The target was ornithine carbamoyltransferase from Variovorax.

Target sequence: MRCKTFTLAMPLRTASPNLCAHLPLSPAESTALAALARRLRQLAQAGALPPLLRGRNIGLLRGSHDGEAPALLVQAARELGAQVATLRWHLSAASAPGEVQHTGRMLGRLYDALVCQGMSPAQVREVGLAAGIPVFDDIAADNHPSARLADALGGEAPPAGNRFFVLQALLVDGLS

Starting nanobody, numbered sequentially along the chain: EVQLVESGGGLVQAGGSLRLSCVASGIIVGSSVMAWYRQPPGNERDWVATIMGSHITYADSVKGRFTVSRDNAKNTLYLQMNSLEPEDTATYYCWDLYKGIWGQGTLVTVSS

Co-folded model of the target and the binder:
Amino acid sequence: MRCKTFTLAMPLRTASPNLCAHLPLSPAESTALAALARRLRQLAQAGALPPLLRGRNIGLLRGSHDGEAPALLVQAARELGAQVATLRWHLSAASAPGEVQHTGRMLGRLYDALVCQGMSPAQVREVGLAAGIPVFDDIAADNHPSARLADALGGEAPPAGNRFFVLQALLVDGLS
Amino acid sequence: EVQLVESGGGLVQAGGSLRLSCVASGIIVGSSVMAWYRQPPGNERDWVATIMGSHITYADSVKGRFTVSRDNAKNTLYLQMNSLEPEDTATYYCWDLYKGIWGQGTLVTVSS
């Protein structure tokens, strides 16, 4: 999943600061993401990977539908130098209308990006609109479109190791 | 074709200053993730600084002495090096993440 606006009317690689939608990857996007992930892997293996996200604060919002914490995602971000804070998201359609906007706006002041795991598309959209910072939608999920790139990345690394670099590529591309 | 061309290296006395330039073609400097690295004689290539959007980070060894900037109109990345020490002697490289390319390098020699 690449970091894009919720609309497909702007299919540019330029800053899509609000939301990385949970959309199918185009062939061009898949190729670019795989190339970036392979490059990050090569640099890490050579001990030459710069701390690309040093100084960035990432909020990991966990909804009621997720399982265990996505440890691989947290590791992927931290290896790039980011600080990661895990937050439980309890707001739903039953919450007061202004509460999501207020909370989202506060998150946008505290973090450089949000990763949402186990939240509904409506919840992610509302938080993203209110926060005004990059939002990654469920990128650590097993059924995320980018998960298949780990299998296709090639090389000698196990699939879980390749998934780590796909996650890093998503974070870097979305925050660049 | 994508190219990075560093310039501005040379011989300088300890305590002096130099500004390195990296002129890019085939990529847009302002839209990429770029870095400066250096390779001291007989040693591995070390990270110096990264620019990613408006976010710039530095290795501890150069923080406060080196400054990265860019000029989008000239498609050029800069490294301003102040208070140079003999330990800063190295070949300095410009690097682009998205294309995975390096420049040819420019040699900086800092004499005692």
């Amino acid at each position: 999943m690449r970091c894009k606006t919720f609309t497909l009317a702007m299919p540019l690689r330029t800053a899509s600061p609000n939301l990385c939608a949970h959309l199918p990857l185009s062939p061009a996007e898949s190729t670019a993401l795989a190339a970036l992930a392979r490059r990050l892997r090569q640099l890490a293996q050579a001990g030459a990977l710069p701390p690309l996200l040093r100084g960035r604060n990432i909020g990991l919002l966990r909804g009621s539908h997720d399982g265990e914490a996505p440890a691989l995602l947290v590791q992927a971000a931290r290896e790039l130098g980011a600080q990661v804070a895990t937050l439980r998201w309890h707001l739903s359609a039953a919450s007061a209308p202004g509460e999501v906007q207020h909370t989202g706006r506060m998150l946008g002041r505290l973090y450089d990006a949000l990763v949402c795991q186990g939240m509904s598309p409506a919840q992610v959209r509302e938080v993203g609109l209110a926060a005004g910072i990059p939002v990654f939608d469920d990128i650590a999920a097993d059924n995320h479109p980018s998960a298949r790139l780990a299998d296709a990345l090639g090389g000698e690394a196990p699939p879980a190791g390749n998934r780590f670099f796909v996650l890093q590529a998503l974070l870097v591309d979305g925050l660049s | 074709e994508v190219q990075l061309v560093e310039s501005g290296g040379g011989l300088v006395q300890a305590g002096g200053s130099l500004r390195l330039s990296c002129v890019a073609s085939g990529i847009i400097v302002g839209s990429s993730v770029m870095a400066w690295y250096r390779q001291p004689p007989g040693n591995e290539r070390d990270w110096v600084a990264t620019i990613m959007g408006s976010h710039i980070t530095y290795a501890d060894s150069v923080k406060g002495r080196f400054t990265v900037s860019r000029d989008n109109a000239k498609n050029t990345l800069y490294l301003q090096m102040n208070s140079l020490e003999p330990e800063d002697t190295a070949t300095y490289y410009c690097w682009d993440l998205y294309k995975g390319i390096w420049g040819q390098g420019t040699l900086v020699t800092v004499s005692s």

All structures and effects described here were computed, not measured by experiment.

The first mutant carried T57V in CDR2, where threonine had packed against target R54. The predicted outcome was a gain in binding, and V57 was carried forward. Valine rested on the same arginine, and a methyl group in place of the hydroxyl probably suited its aliphatic stem better.

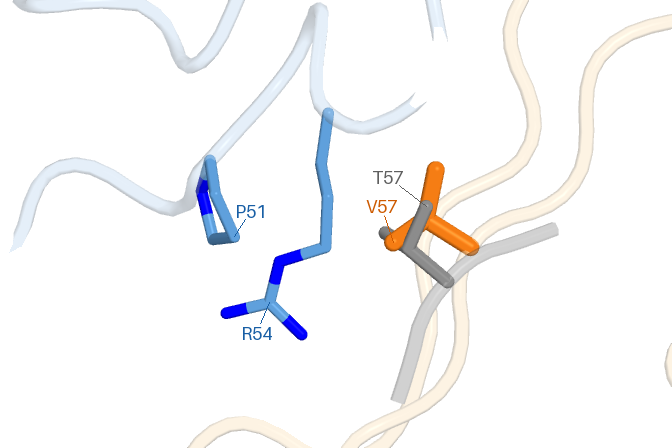
T57V near target P51 and R54, with the old side chain gray, the new one orange and target residues blue. Here and below, any dashes link polar atoms that lie close in one sampled model; a bond that most other predictions lack is treated as absent in the text.

H55S replaced a CDR2 histidine that hydrogen-bonded to the target's R54 backbone and to R56, while packing against G55 and R56. In this binder, the substitution reduced predicted binding. Serine only grazed target R54 and R56, apparently too short to stand in for the ring. Binder L97 also lost its backbone hydrogen bond to target R39.

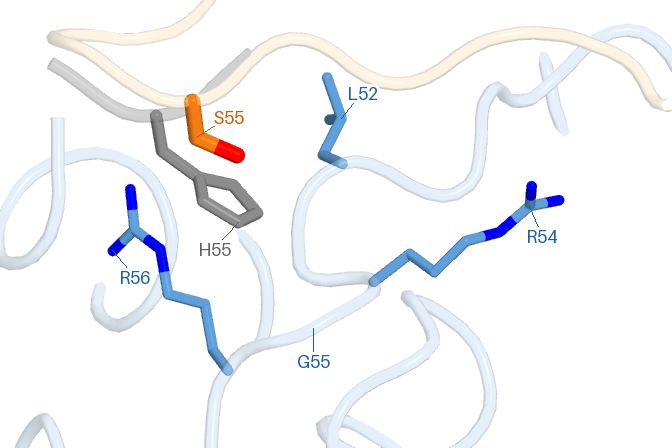
H55S beside target R54, G55 and R56.

L97F changed a CDR3 leucine that lay against target L36 and hydrogen-bonded through its backbone to target R39. Compared with the best design so far, it was predicted to reduce affinity sharply. The mutant could not be placed reliably on the target, so its contacts were unknown. The rigid ring may have been too bulky to fit against the helix.

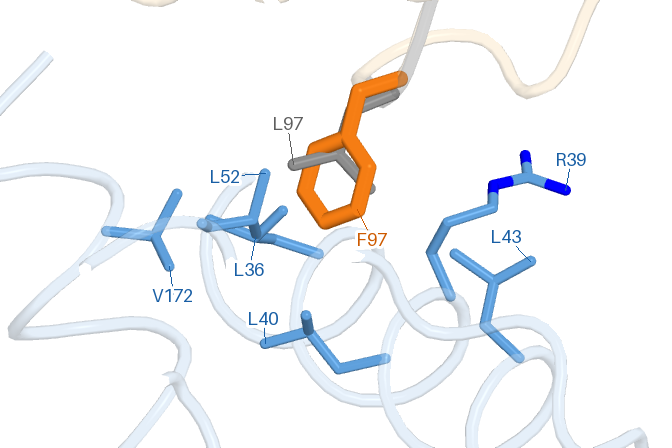
L97F among target L36, R39, L40 and L43.

V57Y exchanged the CDR2 valine resting on target R54 for tyrosine. Relative to the best design so far, it made the modelled interaction much weaker. No dependable binding arrangement emerged. Since threonine and valine both fitted, the site probably had room only for a compact side chain.

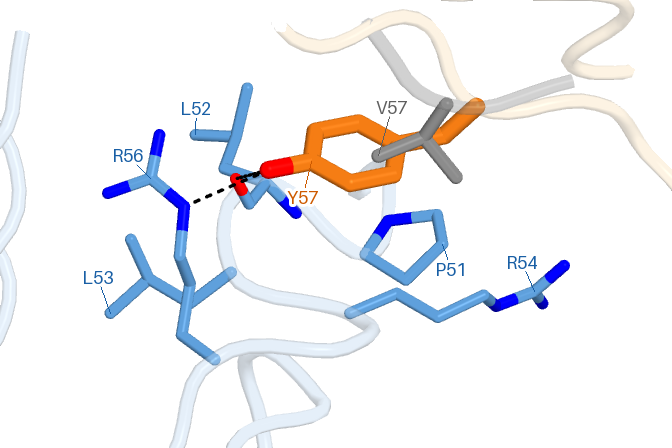
V57Y alongside target P51, L52, L53, R54 and R56.

G100Q added a side chain to a CDR3 glycine that only brushed target R39. The substitution was predicted to destabilize the complex severely. The binder's placement became uncertain, perhaps because the loop needed glycine's small size or backbone freedom.

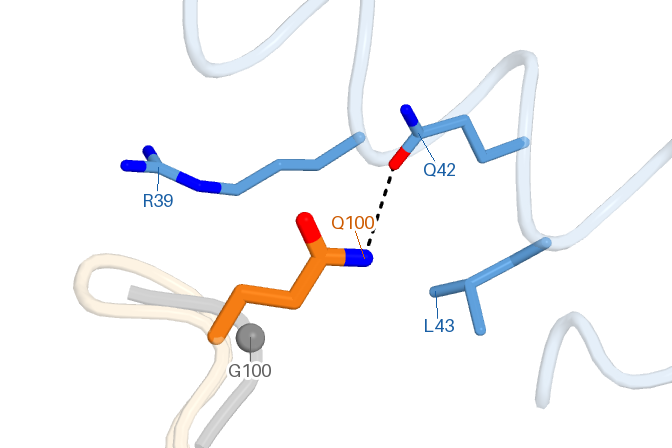
G100Q near target R39, Q42 and L43.

H55E put an acid in place of the CDR2 histidine that engaged the target loop from R54 to R56. It made for a far worse binder in the predictions. Glutamate scarcely reached target R56 and formed no salt bridge, suggesting that opposite charge could not replace the ring's fit. Elsewhere, binder Y37 gained packing with target A48, and binder M52 lost it with target L53.

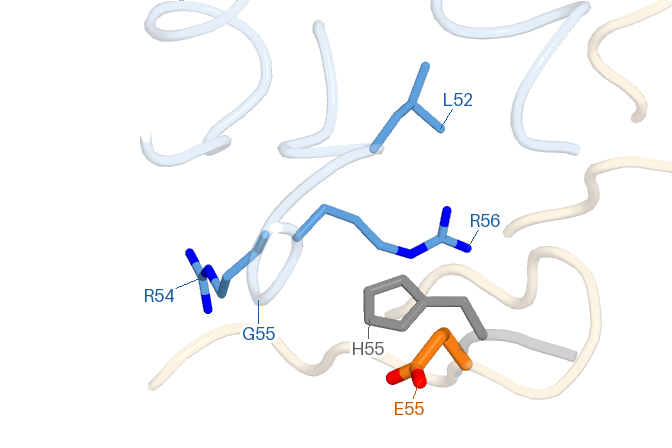
H55E beside target R54, G55 and R56.

H55R lengthened the same residue, the hydrogen-bonding partner of target R54 and R56, and gave it a positive charge. The computed outcome was a loss of binding. Arginine kept the bond to the target's R54 backbone and the packing against G55 and R56, but lost the bond to R56, whose nearby like charge probably repelled it. Binder M52 again left target L53.

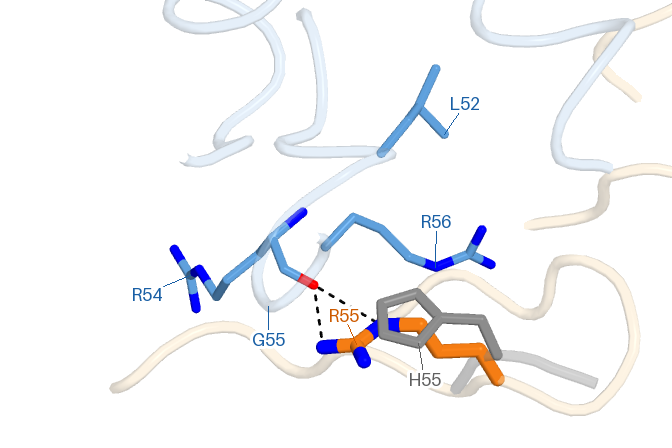
H55R beside target R54, G55 and R56.

H55Q swapped the ring that lay against target G55 and R56 for a neutral amide. This substitution reduced modelled binding. Glutamine preserved the hydrogen bonds to the target's R54 backbone and to R56 but not the packing, which suggested that histidine's flat shape mattered along with its polar atoms. Binder M52 picked up a contact with target L52.

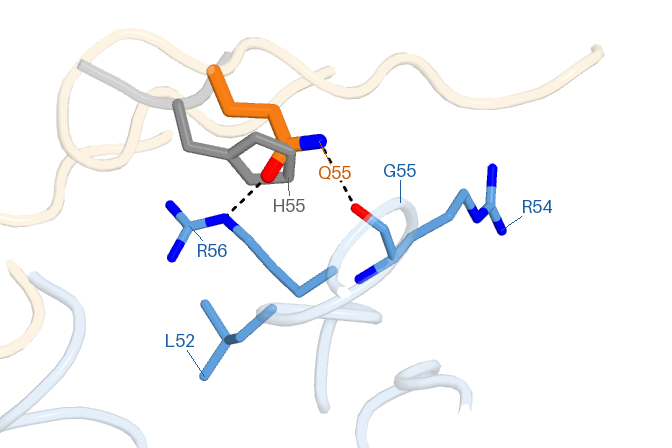
H55Q beside target R54, G55 and R56.

G53S altered a CDR2 glycine in marginal contact with target S176. Compared with the best design so far, it was predicted to lower affinity. Serine merely skimmed target L175 and S176, while binder Y98 gained packing with S176 and binder M52 lost it with target L53. These shifts offered no clear explanation, though the turn may have preferred glycine's flexibility.

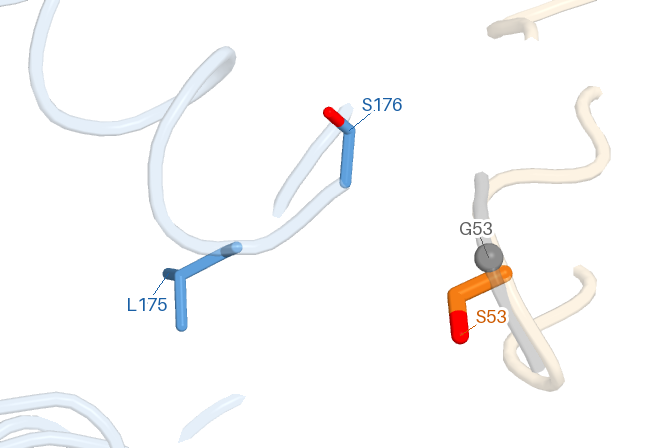
G53S next to target L175 and S176.

Y98D removed a CDR3 tyrosine that packed against target L8 and L36 and hydrogen-bonded to target D173 and S176. It made the predicted interaction much weaker. Aspartate was left with a backbone hydrogen bond to target R39, and binder M52 parted from target L53. Beyond the loss of the ring, a negative charge near those leucines and D173 was probably unfavorable.

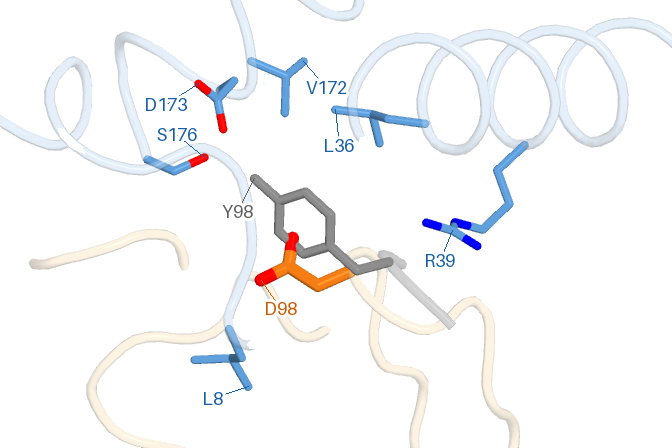
Y98D among target L8, L36, R39, D173 and S176.

G100Y placed an aromatic ring on the CDR3 glycine at the edge of target R39. The modelled complex was greatly destabilized. No trustworthy structure was obtained, and as with glutamine, crowding or loop strain was a plausible cause.

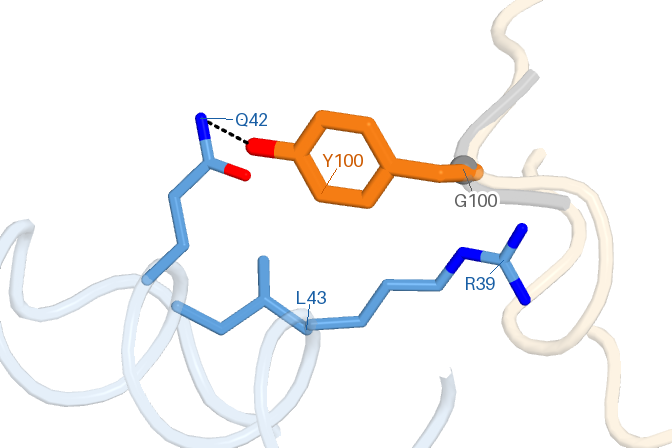
G100Y near target R39, Q42 and L43.

W95L shrank a CDR3 tryptophan that sat against target L43 and P50. It made for a better predicted binder, and L95 joined V57 in the best design so far. Leucine hardly touched target L43, and binder M52 lost target L53. However, framework Y37 now packed against target A48, and framework D60 formed a salt bridge with target R54. Removing bulk may have let the nanobody settle into a better position.

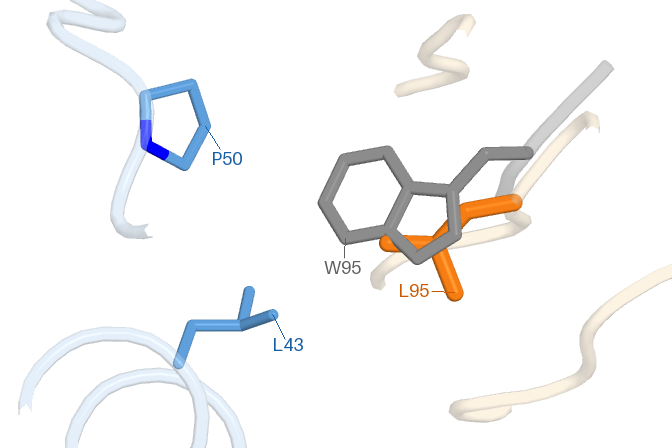
W95L facing target L43 and P50.

I56T changed a CDR2 isoleucine that had no lasting contact with the target. The predicted outcome was no real change in binding, and I56 stayed. Threonine made no steady contact either, which probably explained why its added polarity mattered little.

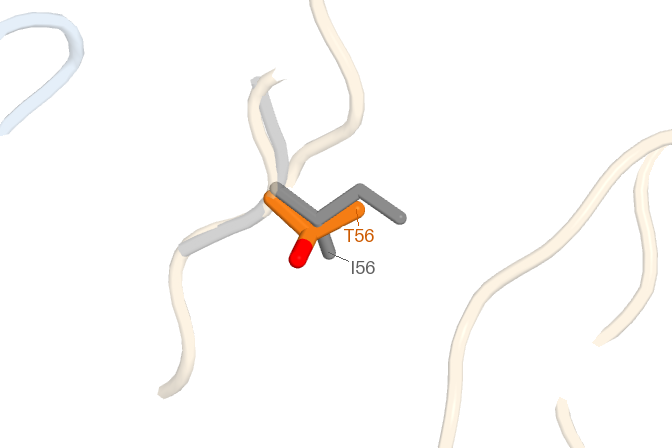
I56T, with no target residue close enough to be drawn.

Y98T replaced the CDR3 tyrosine, which now lay against target L36 and hydrogen-bonded to target D173, S176 and, through its backbone, R39. In this binder, the substitution left computed binding about the same and was not kept. Threonine retained only the backbone bond, while binder L97 moved from target L36 and L40 to L43 and P50. That repacking may have compensated for the ring. Threonine also lacked aspartate's charge, although the two were tried in different backgrounds.

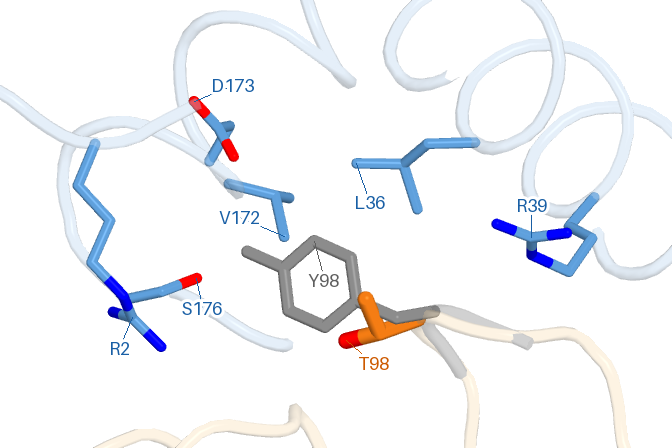
Y98T among target L36, R39, D173 and S176.

Y58F took the hydroxyl off a CDR2 tyrosine whose backbone hydrogen-bonded to target R54. Compared with the best design so far, it was predicted to preserve affinity, and Y58 was retained. Phenylalanine made the same bond, presumably because a main-chain contact had no need of the hydroxyl.

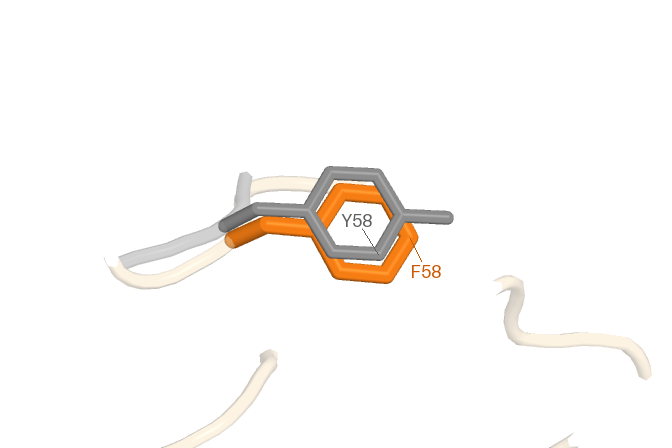
Y58F, with no target residue near enough to be shown.

G100Y was then tried in the design carrying L95, where the glycine still brushed target R39. It made the modelled interaction far weaker. This time tyrosine packed against target R39, Q42 and L43, so the contacts alone did not explain the loss. Accommodating the ring may have strained CDR3 or displaced the binder.

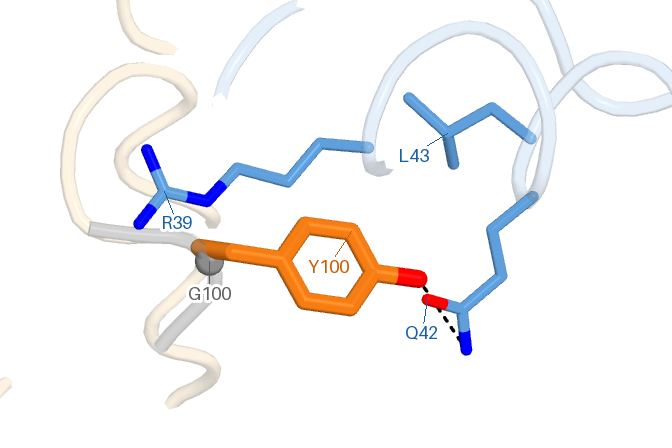
G100Y in the L95 background, near target R39, Q42 and L43.

K99Y replaced a CDR3 lysine that only just reached target R39. The substitution was predicted to stabilize the complex and was kept. Tyrosine packed against target A35, and binder T50, M52 and L95 gained packing with target P50, V172 and R39, respectively. Binder L97 lost target L36 and L40, and binder Y98 lost its hydrogen bond to target S176. Covering the small alanine and removing a positive charge near R39 may both have helped.

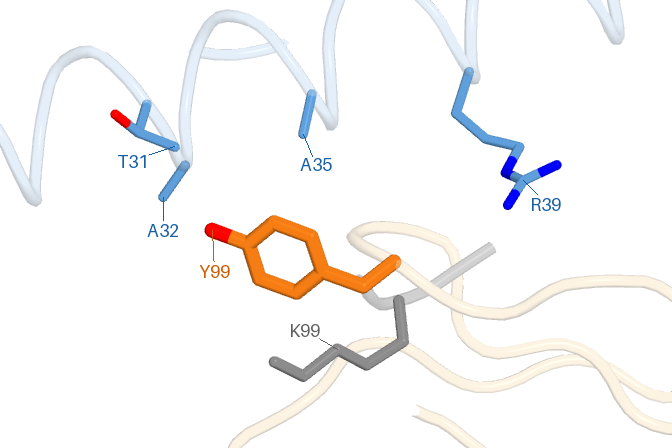
K99Y beside target T31, A32, A35 and R39.

The best design overall combined T57V, W95L and K99Y. It was predicted to bind far better than the starting nanobody, with a confidently modelled interface.

Final sequence: EVQLVESGGGLVQAGGSLRLSCVASGIIVGSSVMAWYRQPPGNERDWVATIMGSHIVYADSVKGRFTVSRDNAKNTLYLQMNSLEPEDTATYYCLDLYYGIWGQGTLVTVSS

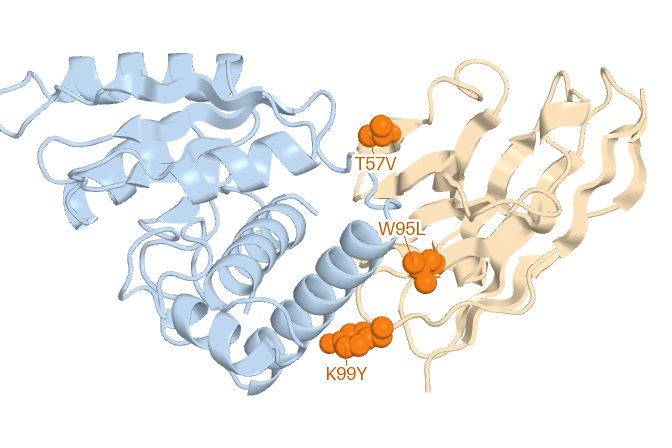
The whole final complex, with the target pale blue, the binder pale orange and the side chains changed by T57V, W95L and K99Y as orange spheres.

The predictions favored a binder that held the target's loop from A48 to R56 with its framework and CDR2. On the binder, this called for histidine at 55 to combine hydrogen bonding with packing, and a compact nonpolar residue at 57. Acidic D60 paired with target R54, aromatic Y37 and W47 covered target A48, P50 and P51, and M52 reached a largely hydrophobic patch around target L53, V172 and L175.

Along the target helix bearing A35 and R39, the predictions favored CDR3 with leucines at 95 and 97, tyrosine at 99 and glycine at 100. Binder position 98 accepted tyrosine or threonine, and modest changes at 56 and 58 made little difference. The substitutions to avoid were aromatic rings at 57 or 97, an acid at 98, and the tested replacements for H55, G53 and G100.